Interviewer: What is the target, and where is the site?

Designer: It is a lysozyme from Pseudomonadota. A nanobody is modelled against a largely helical surface bordered by loops. All structures here are predicted, and the binding outcomes are computed from them, not measured.

Interviewer: The target sequence is: MGVGHTGSDVRKGQTITREQSQALLSADLARFEGAVNRLGGKMTQGQFDALVSFAFNLGIGALAKSTLLKKHQAGDYAGAAKEFARWNKAGGKVLAGLVKRRAAEAALYQA

The starting nanobody, numbered sequentially along its chain, is: QVQLVESGGGLVQPGGSLRLSCAASGFRLLYFVTTWVRQAPGKGPEWIADIELDIPENRDDSTKGRFTISRDNAKNTLYLQMTSLKPEDTALYYCTAKPPEGYQGGRSFEYRGPGTQVTVSS

Co-folded model of the target and the binder:
């Protein structure tokens, strides 16, 4: 018998059930993956994973407006990979965690 | 359908080794910050290590050099390799997954598995 992990996730200003939270997460991930497939066209697994990771962290809108995506769509993959490093701020400040994450995403993109 | 399930715990003698697994379903661990945490009875949680993409970090000096976090993306499974186990390592070990720093999705959440017991005793 498994010990219950019953609990609710808090979405800003709301309380929702675990089942509702899981459904929202699943739908969000499917939406991000779908959007990346539409925006990125034919991709390697590494390119797909890196772009989904980027969009999951920063939003589809950020990806859609980025020079990163424009270079990717033009087939300039080396140039696109360099663009990850530009996205290292939250609240107007460079965060070390984001610097590291962008570097890891760029490496995944080029794998 | 989001689920984390730990395994690999058990009774082990001091100096022994174990490898813990945390299998995820319903989402890919790759996108998240995933963490091994332990909690002994009557104590608060201790954050052992986390991994973000392919970057591991040790968070607990007492386990640094003895415990190693890793992830297998194909199996969607997080691991904790434990060596040189001591009685003070006895605890419930569980994994968590949370969004990365600066997450813009509008939801604050952290998922946790039920845990696997590690008991280090003669």
């Amino acid at each position: 018998m498994g010990v219950g992990h019953t609990g609710s996730d808090v979405r800003k200003g709301q309380t929702i059930t675990r089942e509702q939270s899981q459904a929202l997460l699943s739908a969000d991930l499917a939406r991000f993956e779908g959007a990346v497939n539409r925006l990125g066209g034919k991709m390697t697994q590494g390119q797909f994973d890196a772009l989904v990771s980027f969009a999951f962290n920063l939003g589809i809108g950020a990806l859609a407006k980025s020079t990163l995506l424009k270079k990717h769509q033009a087939g300039d993959y080396a140039g696109a990979a360099k663009e990850f490093a530009r996205w290292n701020k939250a609240g107007g400040k460079v965060l070390a965690g984001l610097v590291k994450r962008r570097a890891a995403e760029a490496a995944l993109y080029q794998a | 359908q989001v689920q984390l399930v730990e395994s690999g715990g058990g009774l082990v003698q001091p100096g022994g080794s174990l490898r813990l697994s945390c299998a995820a379903s319903g989402f890919r661990l790759l996108y998240f910050v995933t963490t091994w945490v332990r909690q002994a009875p009557g104590k608060g949680p201790e954050w052992i290590a986390d991994i973000e993409l392919d970057i591991p970090e040790n968070r607990d000096d007492s386990t640094k050099g003895r415990f190693t976090i890793s992830r297998d993306n194909a199996k969607n499974t997080l691991y904790l390799q434990m060596t040189s186990l001591k009685p003070e390592d006895t605890a419930l070990y569980y994994c968590t997954a949370k969004p990365p720093e600066g997450y813009q999705g509008g939801r604050s959440f952290e998922y946790r598995g039920p845990g696997t017991q590690v008991t280090v005793s003669s």

In the binder's CDR3, Tyr103 rests against target Phe56. Verdict on Y103M?

Designer: Beneficial, as predicted, so this becomes the reference, the design to beat. The pose shifts, and methionine reaches target Asn57 as well as Phe56. A less polar side chain may suit this spot.

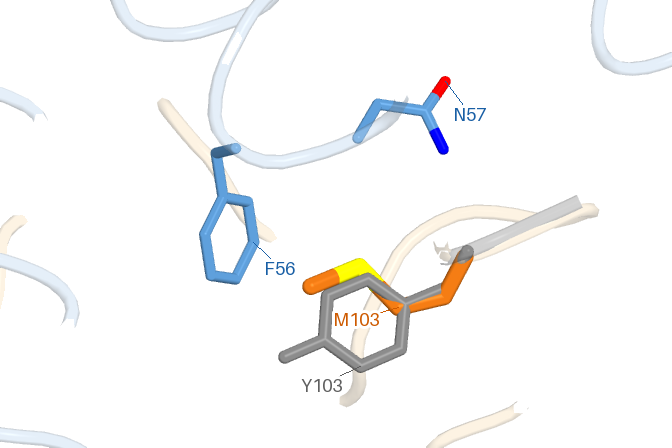
Y103M is shown by target Phe56 and Asn57, with the old side chain gray, the new one orange and target residues blue. Dashes in these pictures mark polar contacts in a single prediction; the text goes by what most predictions agree on, which may be fewer bonds.

Interviewer: Binder Gly106, in CDR3, has no stable contact. True or false: G106N lowers predicted binding.

Designer: False; it stays about level, and the reference stands. Asparagine finds no lasting partner either, and binder Ile55 loses its contact with target Lys100.

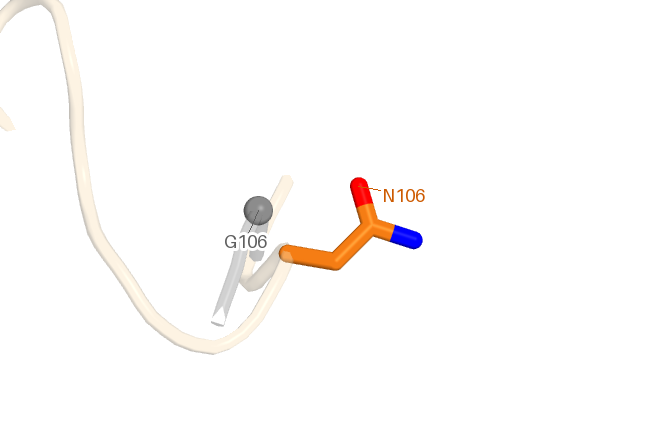
G106N is shown with no target residue close enough to draw.

Interviewer: CDR2's Glu52 forms a salt bridge with target Arg101, while CDR3's Gly102 grazes target Asn57, Leu58, Ala90 and Leu95. Tell me if E52W with G102Y compromises binding.

Designer: Yes, predicted binding falls sharply, and no reliable pose emerges. The lost charge pair or crowding at the glycine's position could be responsible.

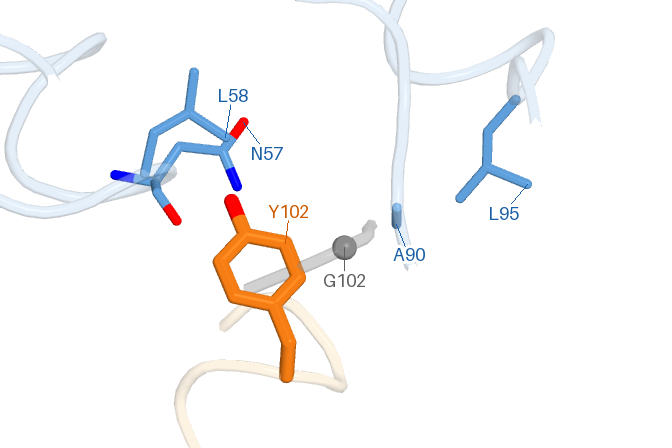
G102Y is overlaid on the earlier pose, near target Asn57, Leu58, Ala90 and Leu95.

Interviewer: CDR2's Leu53 lies against target Arg101, Ala104 and Glu105, and CDR3's Arg107 pairs with target Asp28. Verdict on L53P with R107P?

Designer: Strongly detrimental in the model. Pro53 loses target Glu105, and Pro107 holds no steady contact. The prolines may also distort both loops.

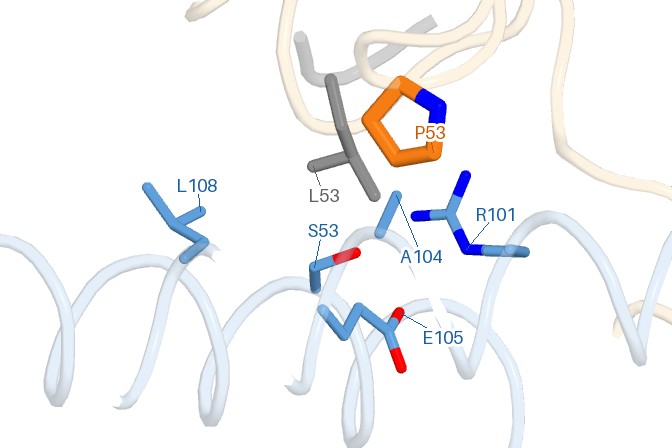
L53P is shown by target Arg101, Ala104 and Glu105.

Interviewer: Binder Met103 touches target Phe56 and Asn57, while Gly106 still lacks a partner. True or false: with M103F and G106N, binding falls below the reference.

Designer: False; it is predicted to improve, and both carry forward. Phe103 meets target Phe56, and binder Gln104 trades contact with target Leu58 for a hydrogen bond to Phe56's backbone. Since G106N alone is neutral, packing between aromatic rings is the likelier cause.

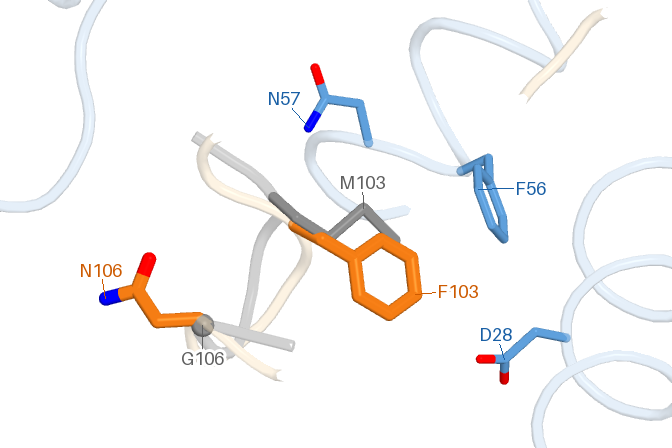
M103F and G106N are shown with target Asp28, Phe56 and Asn57.

Interviewer: Besides that ring contact from Phe103, CDR3's Glu110 brushes target Asp9. Tell me if F103Y with E110L compromises binding.

Designer: Yes, severely, by prediction. Tyr103 hydrogen-bonds to target Asp28, but Leu110 has no stable partner, the pose shifts, and binder Tyr31 and Glu52 lose contacts with target Arg101. Those losses may outweigh the new bonding.

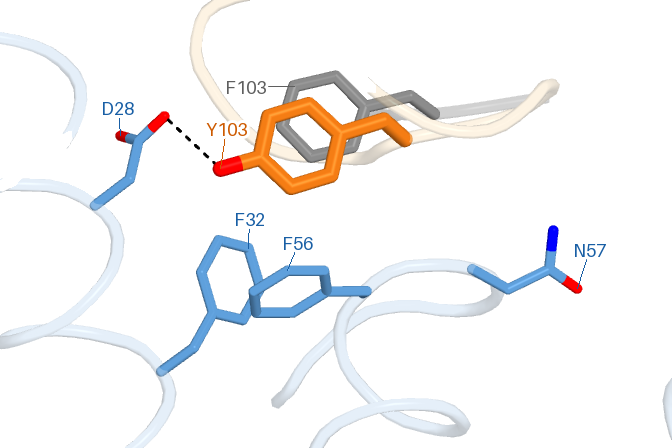
F103Y is shown by target Asp28, Phe56 and Asn57.

Interviewer: Binder Leu53 sits on the target helix carrying Arg101, and Glu110 skims target Asp9. Verdict on L53W with E110H?

Designer: Highly detrimental to predicted binding. Tryptophan may be too bulky there, but without a dependable pose, contacts cannot settle it.

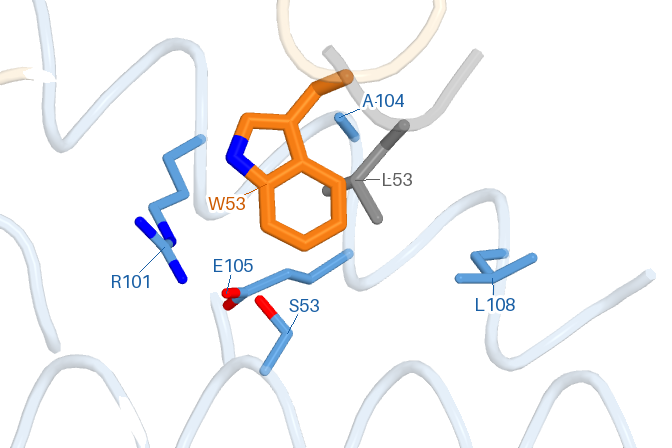
L53W is shown with target Arg101, Ala104, Glu105 and Leu108.

Interviewer: CDR2's Asp54 has no regular partner, and binder Arg107 now leans on target Leu24. True or false: D54H with R107Y binds less well than the reference.

Designer: False; modelled binding improves, and both join the reference. His54 touches target Ala104. Tyr107 nestles among target Arg11, Leu24, Leu25 and Asp28, hydrogen-bonding to the last. A ring with a polar tip seems suited to that mixed patch, though either substitution could contribute.

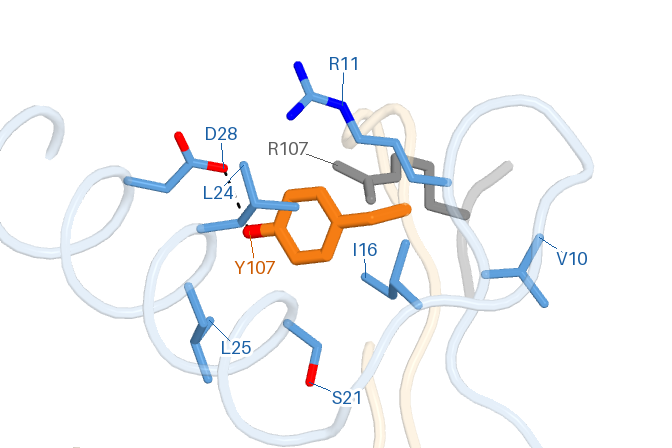
R107Y is shown among target Arg11, Leu24, Leu25 and Asp28.

Interviewer: CDR1's Phe27 just reaches target Leu29. Tell me if F27Y compromises binding.

Designer: No, predicted binding is about the same, so the reference keeps phenylalanine. Tyrosine touches target Leu25, Ser26 and Leu29 and hydrogen-bonds to Gln22's backbone, without evident benefit.

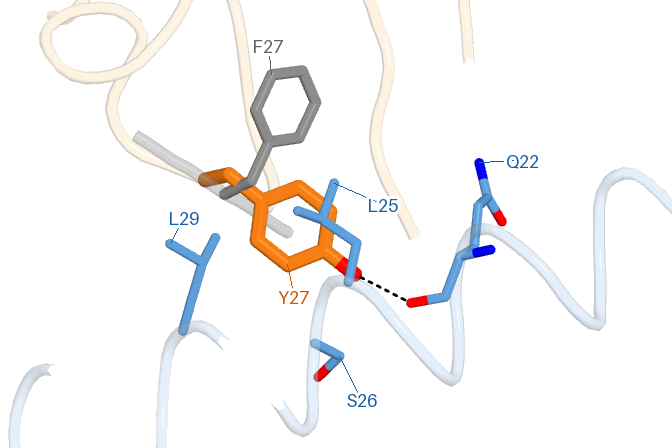
F27Y is shown by target Gln22, Leu25, Ser26 and Leu29.

Interviewer: In CDR3, Phe103 contacts target Phe56, and Phe109 target Leu25. Verdict on F103Y with F109I?

Designer: Detrimental, the model says. Tyr103 retains its partner, but Ile109 only grazes target Ser21. Lost hydrophobic packing or the added hydroxyl could explain it.

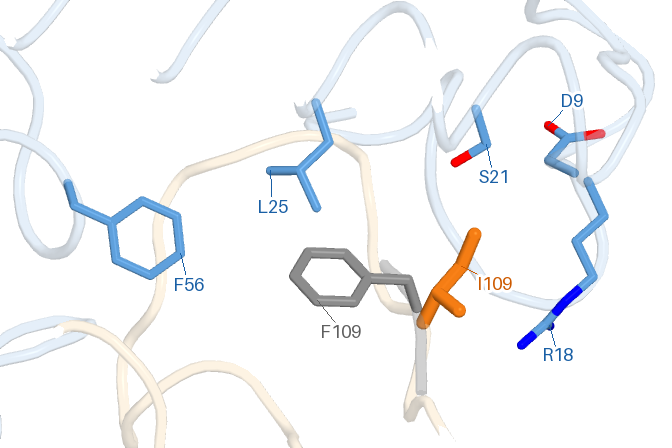
F109I is shown with target Ser21, Leu25 and Phe56.

Interviewer: CDR2's Ile55 brushes target Lys100 and Ala104. CDR3's Glu101 touches target Leu95 and hydrogen-bonds to Asn57 and Gly97. True or false: I55V with E101H weakens binding.

Designer: True, and the predicted loss is large. Val55 only skims target Ala104. His101 keeps its backbone bond to target Asn57 but loses Leu95 and the bond to Gly97's backbone, which probably favors a carboxylate. Neither substitution is isolated, though.

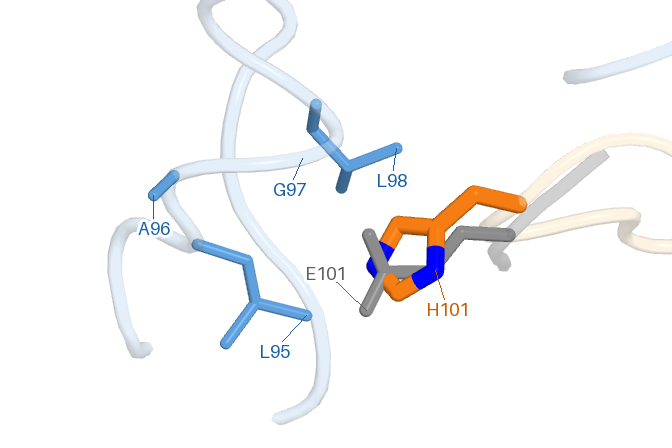
E101H is shown by target Leu95, Ala96, Gly97 and Leu98.

Interviewer: CDR2's Glu57 forms a salt bridge with target Lys100, and binder Tyr107 occupies the patch around target Asp28. Tell me if E57W with Y107L compromises binding.

Designer: Yes, it is expected to weaken. Trp57 hardly reaches Lys100, and Leu107 moves to target Gln14. Giving up either anchor could account for that.

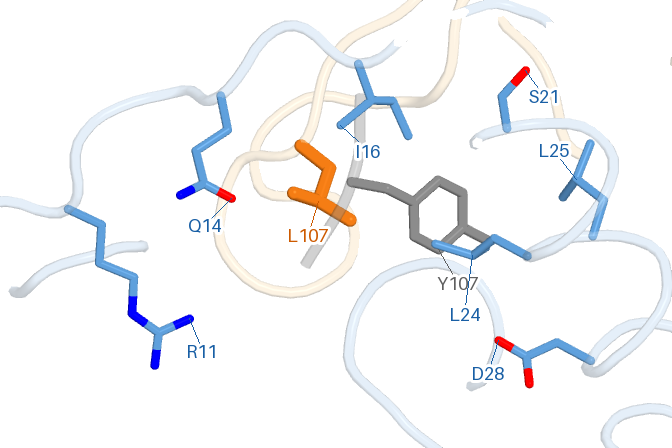
Y107L is shown with target Gln14, Leu24, Leu25 and Asp28.

Interviewer: Tyr107 holds that same patch, while CDR3's Gln104 lies along target Asn57, Leu58 and Gly59. Verdict on Q104L with Y107F?

Designer: Detrimental in the prediction. Leu104 keeps a backbone bond to target Asn57 but turns toward Leu24. Phe107 relocates toward the target's N-terminus and Gln14, suggesting that tyrosine's hydroxyl helps position the ring, although Q104L may share the blame.

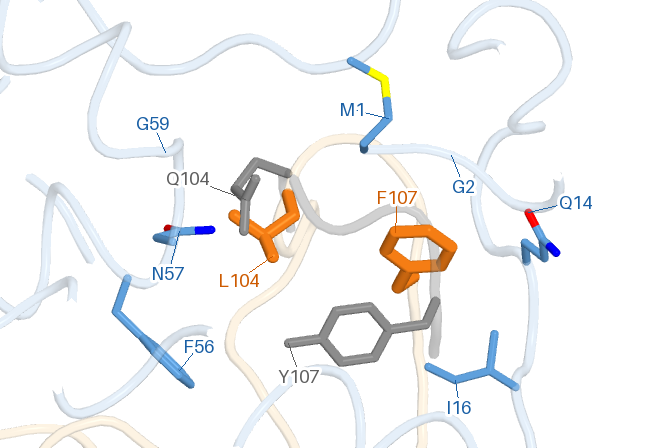
Y107F and Q104L are shown with target Met1, Gln14, Ile16 and Asn57.

Interviewer: CDR3's Pro100 fits against target Phe56, Asn57 and Arg101, and binder Phe109 against target Leu25. True or false: P100E with F109Y falls short of the reference.

Designer: True, by a wide predicted margin. The pose shifts, Glu100 retains only Phe56, and Tyr109 moves to target Gln22. Binder Tyr31 also loses contacts. Proline's rigidity may have been holding the loop in shape.

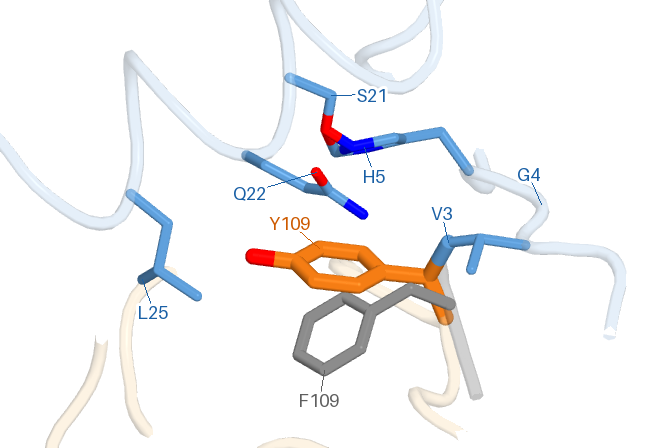
F109Y is shown near target Ser21, Gln22 and Leu25, with the old binder overlaid on the new pose.

Interviewer: CDR1's Leu30 rests on target Asp49. Tell me if L30Y compromises binding.

Designer: Yes, computed binding drops steeply. Tyrosine keeps Asp49 and adds target Leu108, so the contacts don't explain the loss.

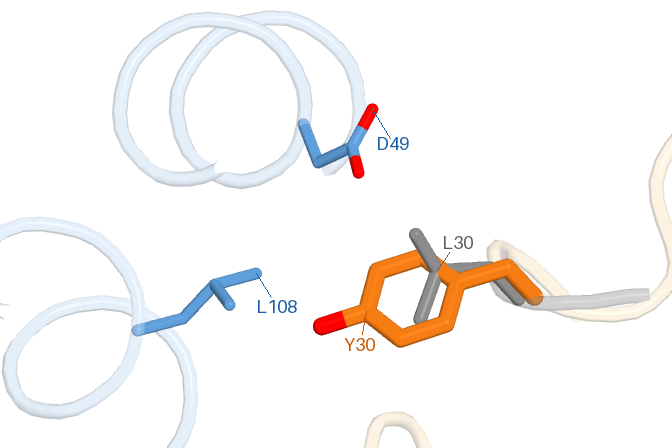
L30Y is shown by target Asp49 and Leu108.

Interviewer: CDR3's Ser108 shares a backbone hydrogen bond with target Val10. Verdict on S108D?

Designer: Neutral, by prediction, so serine stays. Aspartate loses that bond and lightly touches target His5, Asp9 and Ser21, suggesting a tolerant position.

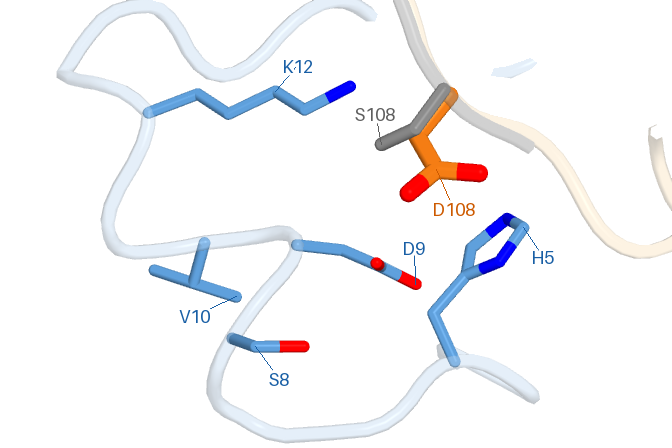
S108D is shown near target His5, Asp9 and Val10.

Interviewer: Which design comes out best?

Designer: The one carrying D54H, Y103F, G106N and R107Y relative to the start. It is predicted to bind far better, with a confidently modelled interface: QVQLVESGGGLVQPGGSLRLSCAASGFRLLYFVTTWVRQAPGKGPEWIADIELHIPENRDDSTKGRFTISRDNAKNTLYLQMTSLKPEDTALYYCTAKPPEGFQGNYSFEYRGPGTQVTVSS

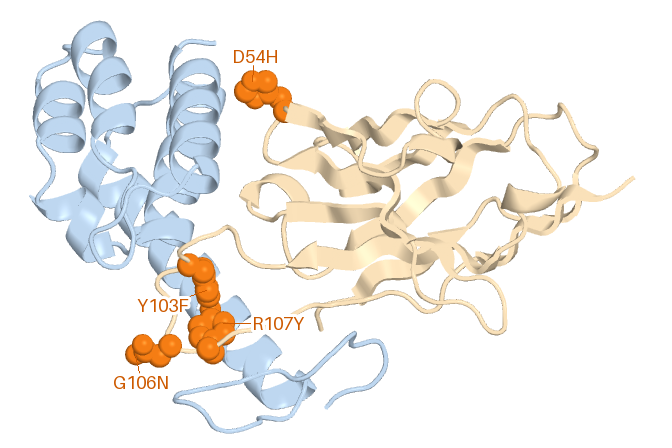
The final complex is shown with the target pale blue, the binder pale orange and the changed side chains as orange spheres.

Interviewer: What does this target want from a binder?

Designer: The predictions favor hydrophobic cover over target Phe56 and Leu25, supplied by binder Tyr31, Phe32, Pro100, Phe103 and Phe109. Position 103 appears to prefer phenylalanine, then methionine, then tyrosine, whereas 107 seems to want tyrosine's hydroxyl for target Asp28.

They also favor keeping glutamates at binder positions 52, 57 and 101, facing target Arg101, Lys100 and the Gly97 backbone respectively, and leucines at 30 and 53. They argue against tyrosine at 30 and, on the less certain evidence of paired substitutions, against tryptophan at 52, 53 or 57 and proline at 53 or 107. Extra contacts alone do not ensure better predicted binding.